# A helical minibinder for a viral translation initiation factor 1

The target was translation initiation factor 1 from Marseillevirus LCMAC202, possibly just one domain of the protein. Its binding site comprised a face of β-strands, the adjoining loops and a lysine-bearing helix.

Target sequence: MNTLNFTAKNPFNPVNIDEDDQKTYKLHLHVQQRNARQRITTLTGLPNTYDFKTLLKDIKKRYCCSGFVADDLKATDNRFNKLLQFTGDQRNSIAKYLVAQKVAEQKDITIHGY

Starting binder, 65 residues: SNEESALARRSFDYYLEKKDEYELGDEYDRKFAEIMDEAENIPDDEFWEYAKRKIDEMVARKLAQ

Modelled complex:
């Protein structure tokens, strides 16, 4: 259905569409330099109910890194207040993994640079 | 919880300090990940001492080579 039919489908109750919309995850990958040789990757934007244990285990195994899940003290939305941190610059690897596992689409992942 | 997050961060930071101090290669990131996986069932009040001991043992084994 194209957008022309959307506006004509329900002229009496358009607000319900906003309330029923599937939320999409907006994911963010940051890197920070810890010292001359060490970088840390941070992933944010997954909901608190996500199976972080399985995700972490798979990423650590695939990319030979370590990582953990923690509370995101800077979060403003209680539904998305967890972060994951990983050893190394894993930004591109994690983005590819998330798309391949259908956790997110590339358009919904923002890779932040230095 | 905040305590679990702090313990995980403390262990992560300690490992990275030792990685730099003893010039451990990146292959040790996996070994550290295994230590943290083994620590999964350690009670919070014992977690840091367990993690520190396992990291120190890993470093000692490297130095004995």
């Amino acid at each position: 259905m194209n957008t022309l039919n959307f506006t004509a489908k329900n002229p009496f109750n358009p607000v319900n569409i906003d309330e029923d919309d599937q939320k999409t995850y907006k994911l963010h990958l940051h890197v920070q330099q810890r010292n001359a040789r060490q970088r840390i990757t941070t992933l944010t934007g997954l909901p608190n109910t996500y199976d972080f244990k399985t995700l972490l285990k798979d990423i650590k195994k695939r990319y030979c890194c370590s990582g953990f899940v923690a509370d995101d003290l800077k979060a403003t939305d209680n539904r998305f207040n967890k972060l994951l941190q990983f050893t190394g610059d894993q930004r591109n690897s994690i983005a590819k993994y998330l798309v391949a596992q259908k956790v997110a689409e590339q358009k919904d992942i923002t890779i932040h640079g230095y | 919880s905040n305590e679990e997050s702090a313990l995980a961060r403390r262990s992560f930071d300690y490992y990275l300090e030792k990685k730099d101090e003893y010039e451990l290669g990146d292959e040790y990131d996996r070994k550290f990940a295994e230590i943290m996986d083994e620590a999964e069932n350690i009670p919070d009040d014992e977690f840091w001492e367990y993690a520190k001991r396992k990291i120190d043992e890993m470093v000692a084994r490297k130095l004995a080579q």

All structures and effects described here came from computation, with variants judged by interface scores rather than by experiment.

In the starting model, the binder's first helix lay across the strands, with its F12 against the target's I40, F68, F86 and T87. Its second helix ran past the target's C65–S66 loop toward K60 and K53. Each variant was compared with the parent sequence, meaning the best design up to that point. Substitutions always refer to the binder.

## The first helix near the target's Q38

L16→F, in the first helix, underperformed in silico. The leucine had rested against the target's R34 and Q38. Phenylalanine kept the backbone hydrogen bond to Q38 and reached I40 and T87, but left R34. The binder's K19 picked up the target's R37, while F12 traded I40 for S66 and D29 lost T87. The larger ring seemed to gain its contacts at the expense of its neighbors.

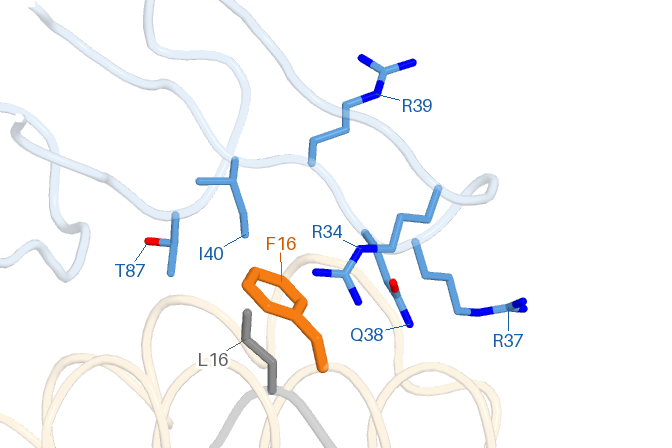
L16→F near the target's R34, Q38, I40 and T87, with the old side chain gray, the new one orange and target residues blue. Here and below, any dashes link polar atoms that lie close in one sampled model; the description keeps to bonds found in a majority of the models.

K19→T/D20→N/F32→E was inferior by the score. Threonine 19 only grazed the target's Q38, as lysine had, while asparagine 20 settled against N35 and the binder's E23 met R37. On the second helix, glutamate 32 hydrogen-bonded to the target's S66, where phenylalanine had packed. Losing the aromatic surface may have cost more than the bond returned, but no substitution was tested separately.

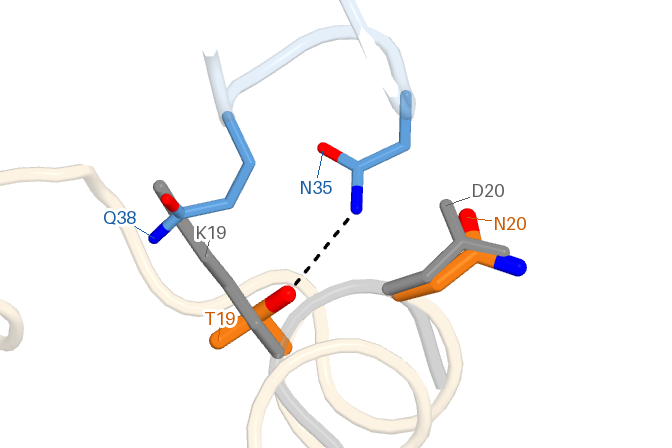
D20→N and K19→T beside the target's N35 and Q38, with the old binder laid onto the new pose.

## The second helix along the loop and lysines

E40→Y was predicted to impair binding severely. The glutamate had formed a salt bridge with the target's K53, whereas tyrosine merely brushed F68. This end of the second helix faced a positively charged patch, where a neutral ring was probably a poor replacement for a carboxylate.

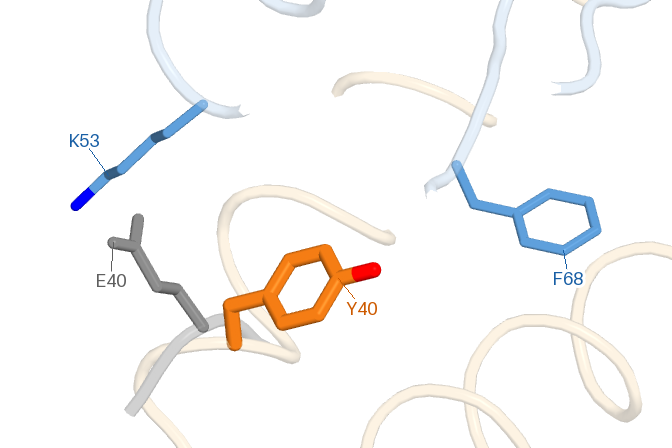
E40→Y with the target's K53 and F68.

With D29→A, predicted binding was greatly reduced. The aspartate, early in the second helix, had lain against the target's C65 and T87 and hydrogen-bonded to the latter. The variant could not be placed reliably on the target, so its contacts were unknown. A methyl group cannot make that hydrogen bond, which suggested that the bond helped locate the helix.

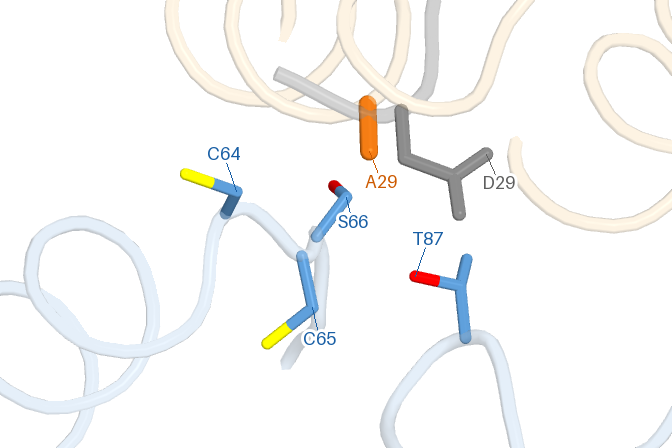
D29→A near the target's C65, S66 and T87.

A33→L, one turn farther along, was strongly disfavored by the calculation. Alanine had sat directly against the target's S66, and no dependable complex emerged with leucine. An alanine in contact often marks a close backbone approach, so a longer side chain may have had nowhere to go.

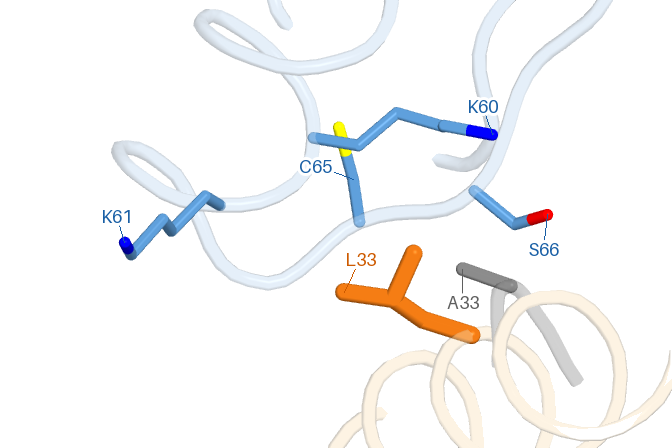
A33→L beside the target's K60, C65 and S66.

A33→Y also underperformed by a wide margin in silico. A bulky ring replaced the methyl group that had touched the target's S66, and the binding mode again became uncertain. Aliphatic and aromatic replacements having fared alike, limited space was the simplest inference.

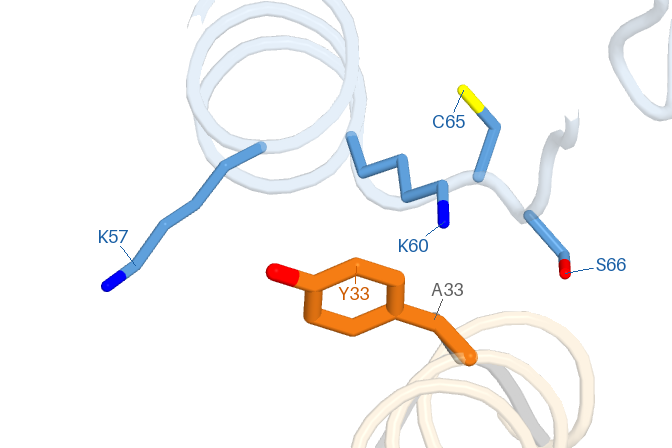
A33→Y among the target's K57, K60, C65 and S66.

## Both helices across the strand face

L16→I was far inferior by the score. Leucine's contacts with the target's R34 and Q38 gave way to an unresolved pose. Isoleucine is equally large and hydrophobic, but branches next to the backbone and suits helices less well. Together with the phenylalanine result, this suggested that the position depended on leucine's particular shape.

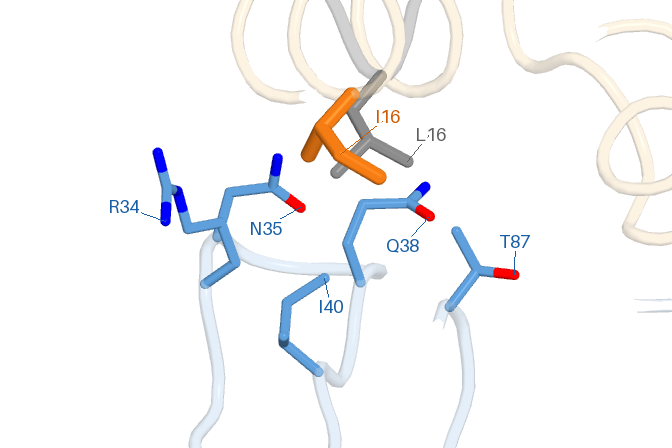
L16→I with the target's R34, Q38, I40 and T87.

For R9→Q/L16→F/A39→Y, predicted binding fell sharply. In the parent sequence, R9 had leaned on the target's F68 and L16 on R34 and Q38, while A39 in the second helix had no consistent partner. The variant had no trustworthy placement. Since L16→F alone had been less damaging, one or both of the other substitutions probably added to the loss.

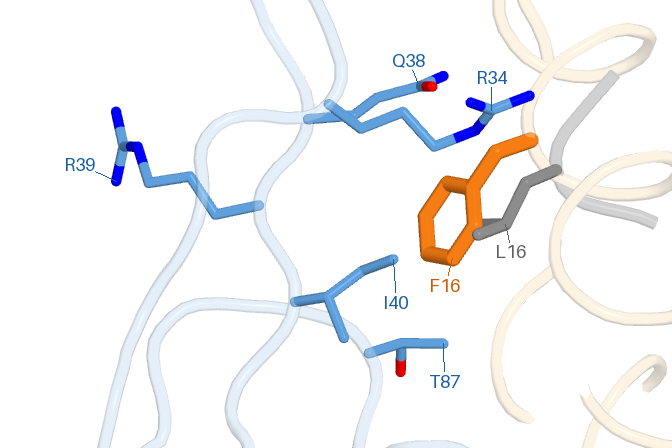
L16→F, from the triple variant, near the target's R34, Q38, I40 and T87.

D29→L was predicted to impair binding greatly, leaving no credible docking geometry. Leucine roughly matches aspartate in shape, but lacks its charge and cannot hydrogen-bond to the target's T87. Restoring the bulk that alanine lacked was thus not enough, which pointed to the carboxylate itself.

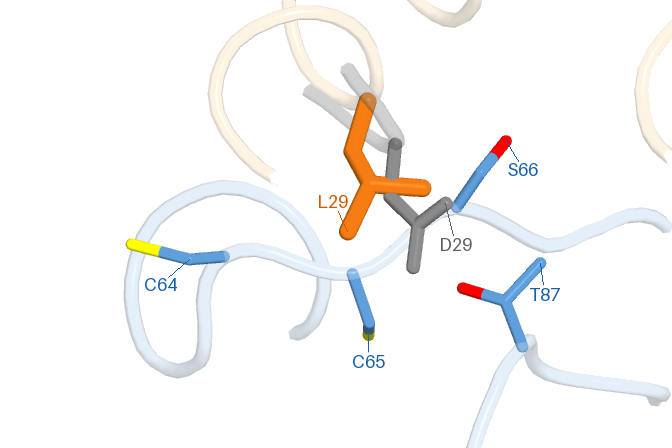
D29→L against the target's C65, S66 and T87.

K19→L, late in the first helix, was heavily disfavored by the calculation. The lysine had made only glancing contact with the target's Q38, yet the variant could not be positioned with any certainty. The contacts did not explain so large an effect.

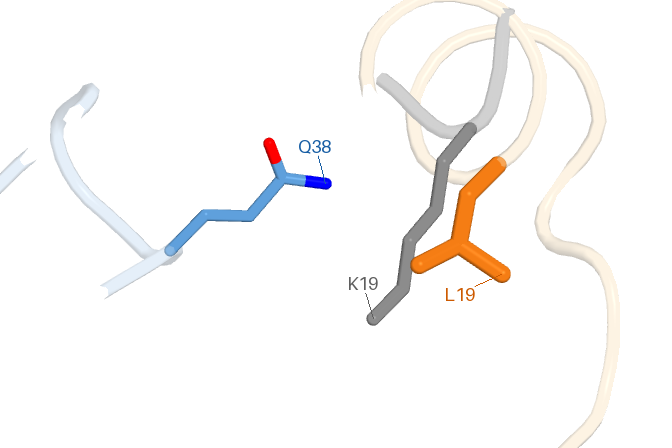
K19→L next to the target's Q38.

D29→Y underperformed badly in silico, and its position on the target was undetermined. Tyrosine can hydrogen-bond, but its hydroxyl lies much farther from the backbone than aspartate's oxygens. The spot beside the target's C65 and T87 apparently called for a group that was both short and polar.

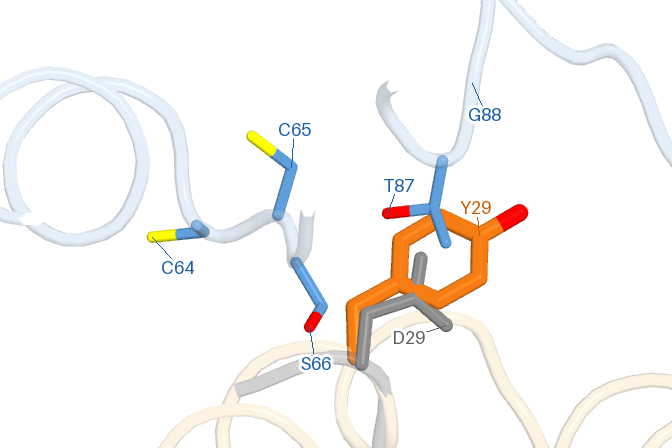
D29→Y near the target's C65, S66, T87 and G88.

F12→L/E23→W/D29→T was much inferior by the score, with no reliable model of the complex. It shrank the ring that had covered the target's I40, F68, F86 and T87, put tryptophan in the binder loop skirting R37, and removed the aspartate bonded to T87. The effects could not be separated, although every lone replacement of D29 had already fared very poorly.

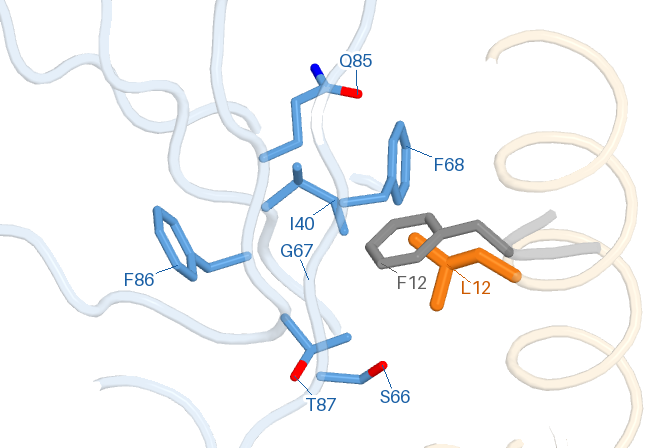
F12→L over the target's I40, F68, F86 and T87.

S5→P, near the start of the first helix, reduced predicted binding. Serine had rested on the target's A70 and hydrogen-bonded to the backbone of D71, whereas proline only skimmed V69 and A70. Proline has no hydrogen-bond donor and constrains the backbone, and either property could have loosened the hold on this strand.

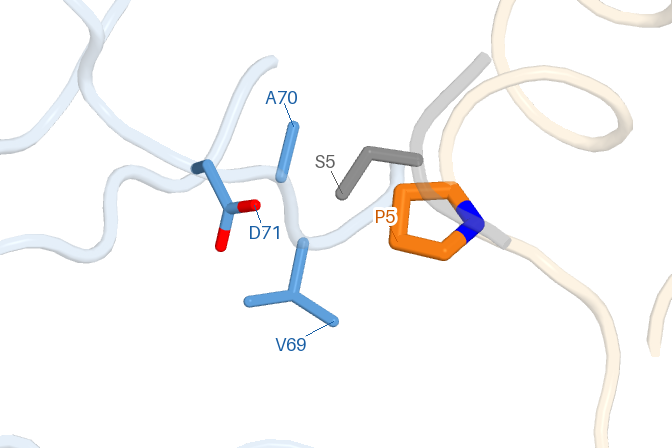
S5→P alongside the target's V69, A70 and D71.

L16→Q was predicted to impair binding substantially, and no convincing arrangement of the two chains was found. A polar amide might have seemed compatible with the target's R34 and Q38, but leucine was probably using the nonpolar stems of those side chains. Phenylalanine, isoleucine and glutamine had now all fallen short, implying a need for both hydrophobicity and the proper shape.

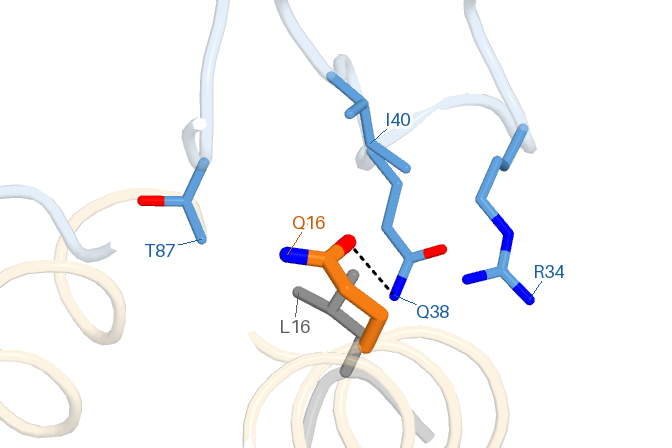
L16→Q with the target's R34, Q38, I40 and T87.

With D20→P, the calculation strongly disfavored the variant. The aspartate had only lightly touched the target's N35 and Q38, and the proline variant had no well-defined pose. Direct contacts accounted for little here. Proline may instead have distorted the end of the first helix, a turn beyond L16.

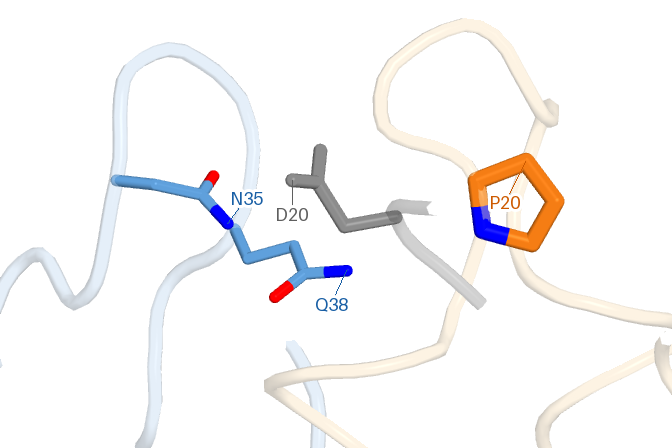
D20→P near the target's N35 and Q38.

## The margins around the target's C64, R34 and R37

R30→G, in the second helix, outperformed the parent sequence by a wide margin in silico and was carried forward. Arginine and glycine alike made only marginal contact with the target's C64, but the binder's A33 now also packed against K60. Removing a long, positive side chain may have let the helix settle closer to this lysine-rich surface. That remained an inference, since the visible change was small for so large a gain.

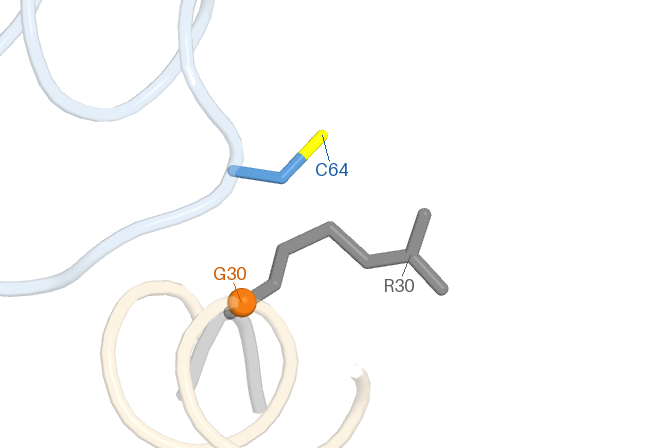
R30→G beside the target's C64.

E17→D, added to the R30→G background, improved predicted binding and joined the parent sequence. Glutamate at this position in the first helix had scarcely reached the target's R34, whereas aspartate formed a salt bridge with it. The charge was the same, so the shorter, less flexible side chain presumably held its carboxylate in a better place.

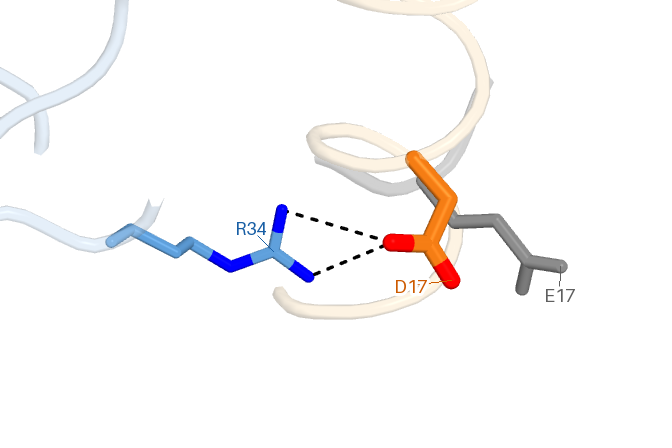
E17→D with the target's R34.

E23→K/F32→M/A33→V was far inferior by the score. In the current parent sequence, the loop residue E23 formed a salt bridge with the target's R37, and lysine put a like charge there instead. Methionine 32 still met the target's S66, and valine 33 both K60 and S66. Elsewhere, the binder's F12 gained S66 but lost F86, L16 lost I40, and the D20 backbone lost its hydrogen bond to R37. Charge repulsion was a plausible cause, as was crowding at position 33, but neither was isolated.

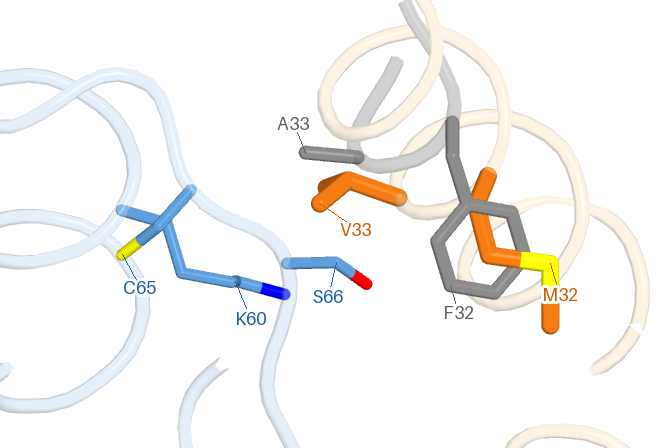
A33→V and F32→M against the target's K60, C65 and S66.

S5→E/D13→N/D44→L was favored by the calculation and was retained. Glutamate 5 stayed on the target's A70 and hydrogen-bonded to the backbone of D71, a bond that serine no longer made in the parent sequence, though it came close to D71's negative charge. Asparagine 13 replaced the aspartate's salt bridge to the target's R34 with a hydrogen bond and kept its backbone bond to that residue. Loop position 44 had no persistent target contact before or after. The binder's L16 gained T87, while R9 lost a hydrogen bond to Q85. With these trade-offs arriving together, no single substitution could take the credit.

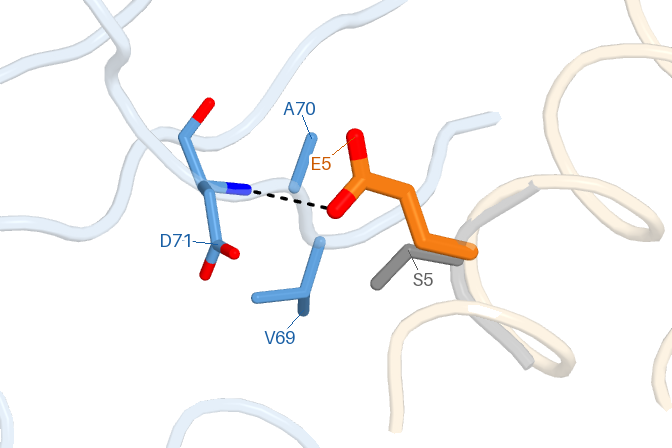
S5→E beside the target's V69, A70 and D71.

## What the target wants from a binder

The best design overall carried S5→E/D13→N/E17→D/R30→G/D44→L. It was far superior to the starting binder by the score, and its interface was predicted with confidence.

Final sequence: SNEEEALARRSFNYYLDKKDEYELGDEYDGKFAEIMDEAENIPLDEFWEYAKRKIDEMVARKLAQ

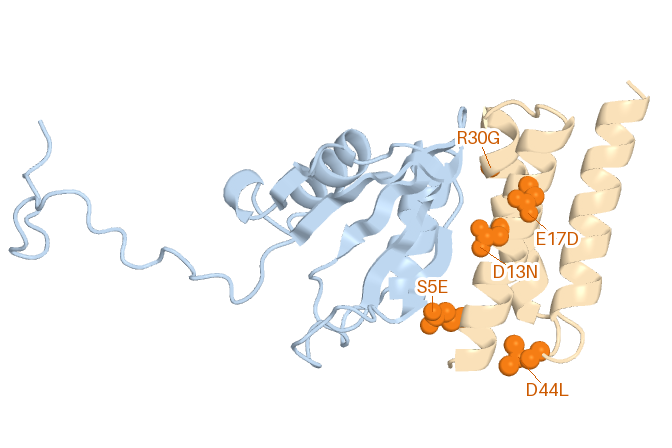
The whole final complex, with the target pale blue, the binder pale orange and side chains that differ from the start shown as orange spheres.

The predictions favored a compact hydrophobic center on the target's strands. The binder's F12 covered I40, G67, F68, F86 and T87, although it was never varied alone, and position 16 preferred leucine to every alternative tried. Along the target's C64–S66 loop, the calculations favored aspartate at binder position 29 to bond with T87, glycine over arginine at 30, and alanine at 33, with F32 also resting on S66.

Around this center, they favored acidic side chains facing the target's basic ones: D17 to R34, D20 and E23 to R37, D37 to K60, and E40 to K53 and K57. Of these, single substitutions supported D17 and E40 most directly. The best design also had hydrogen-bonding residues at binder positions 5 and 13, facing the target's D71 backbone and R34.

The predictions argued against bulk at binder position 33, proline at 5 or 20, leucine at 19, and probably a positive charge opposite the target's R37. They consistently disfavored exchanging D29 or E40 for the nonpolar or aromatic side chains tried.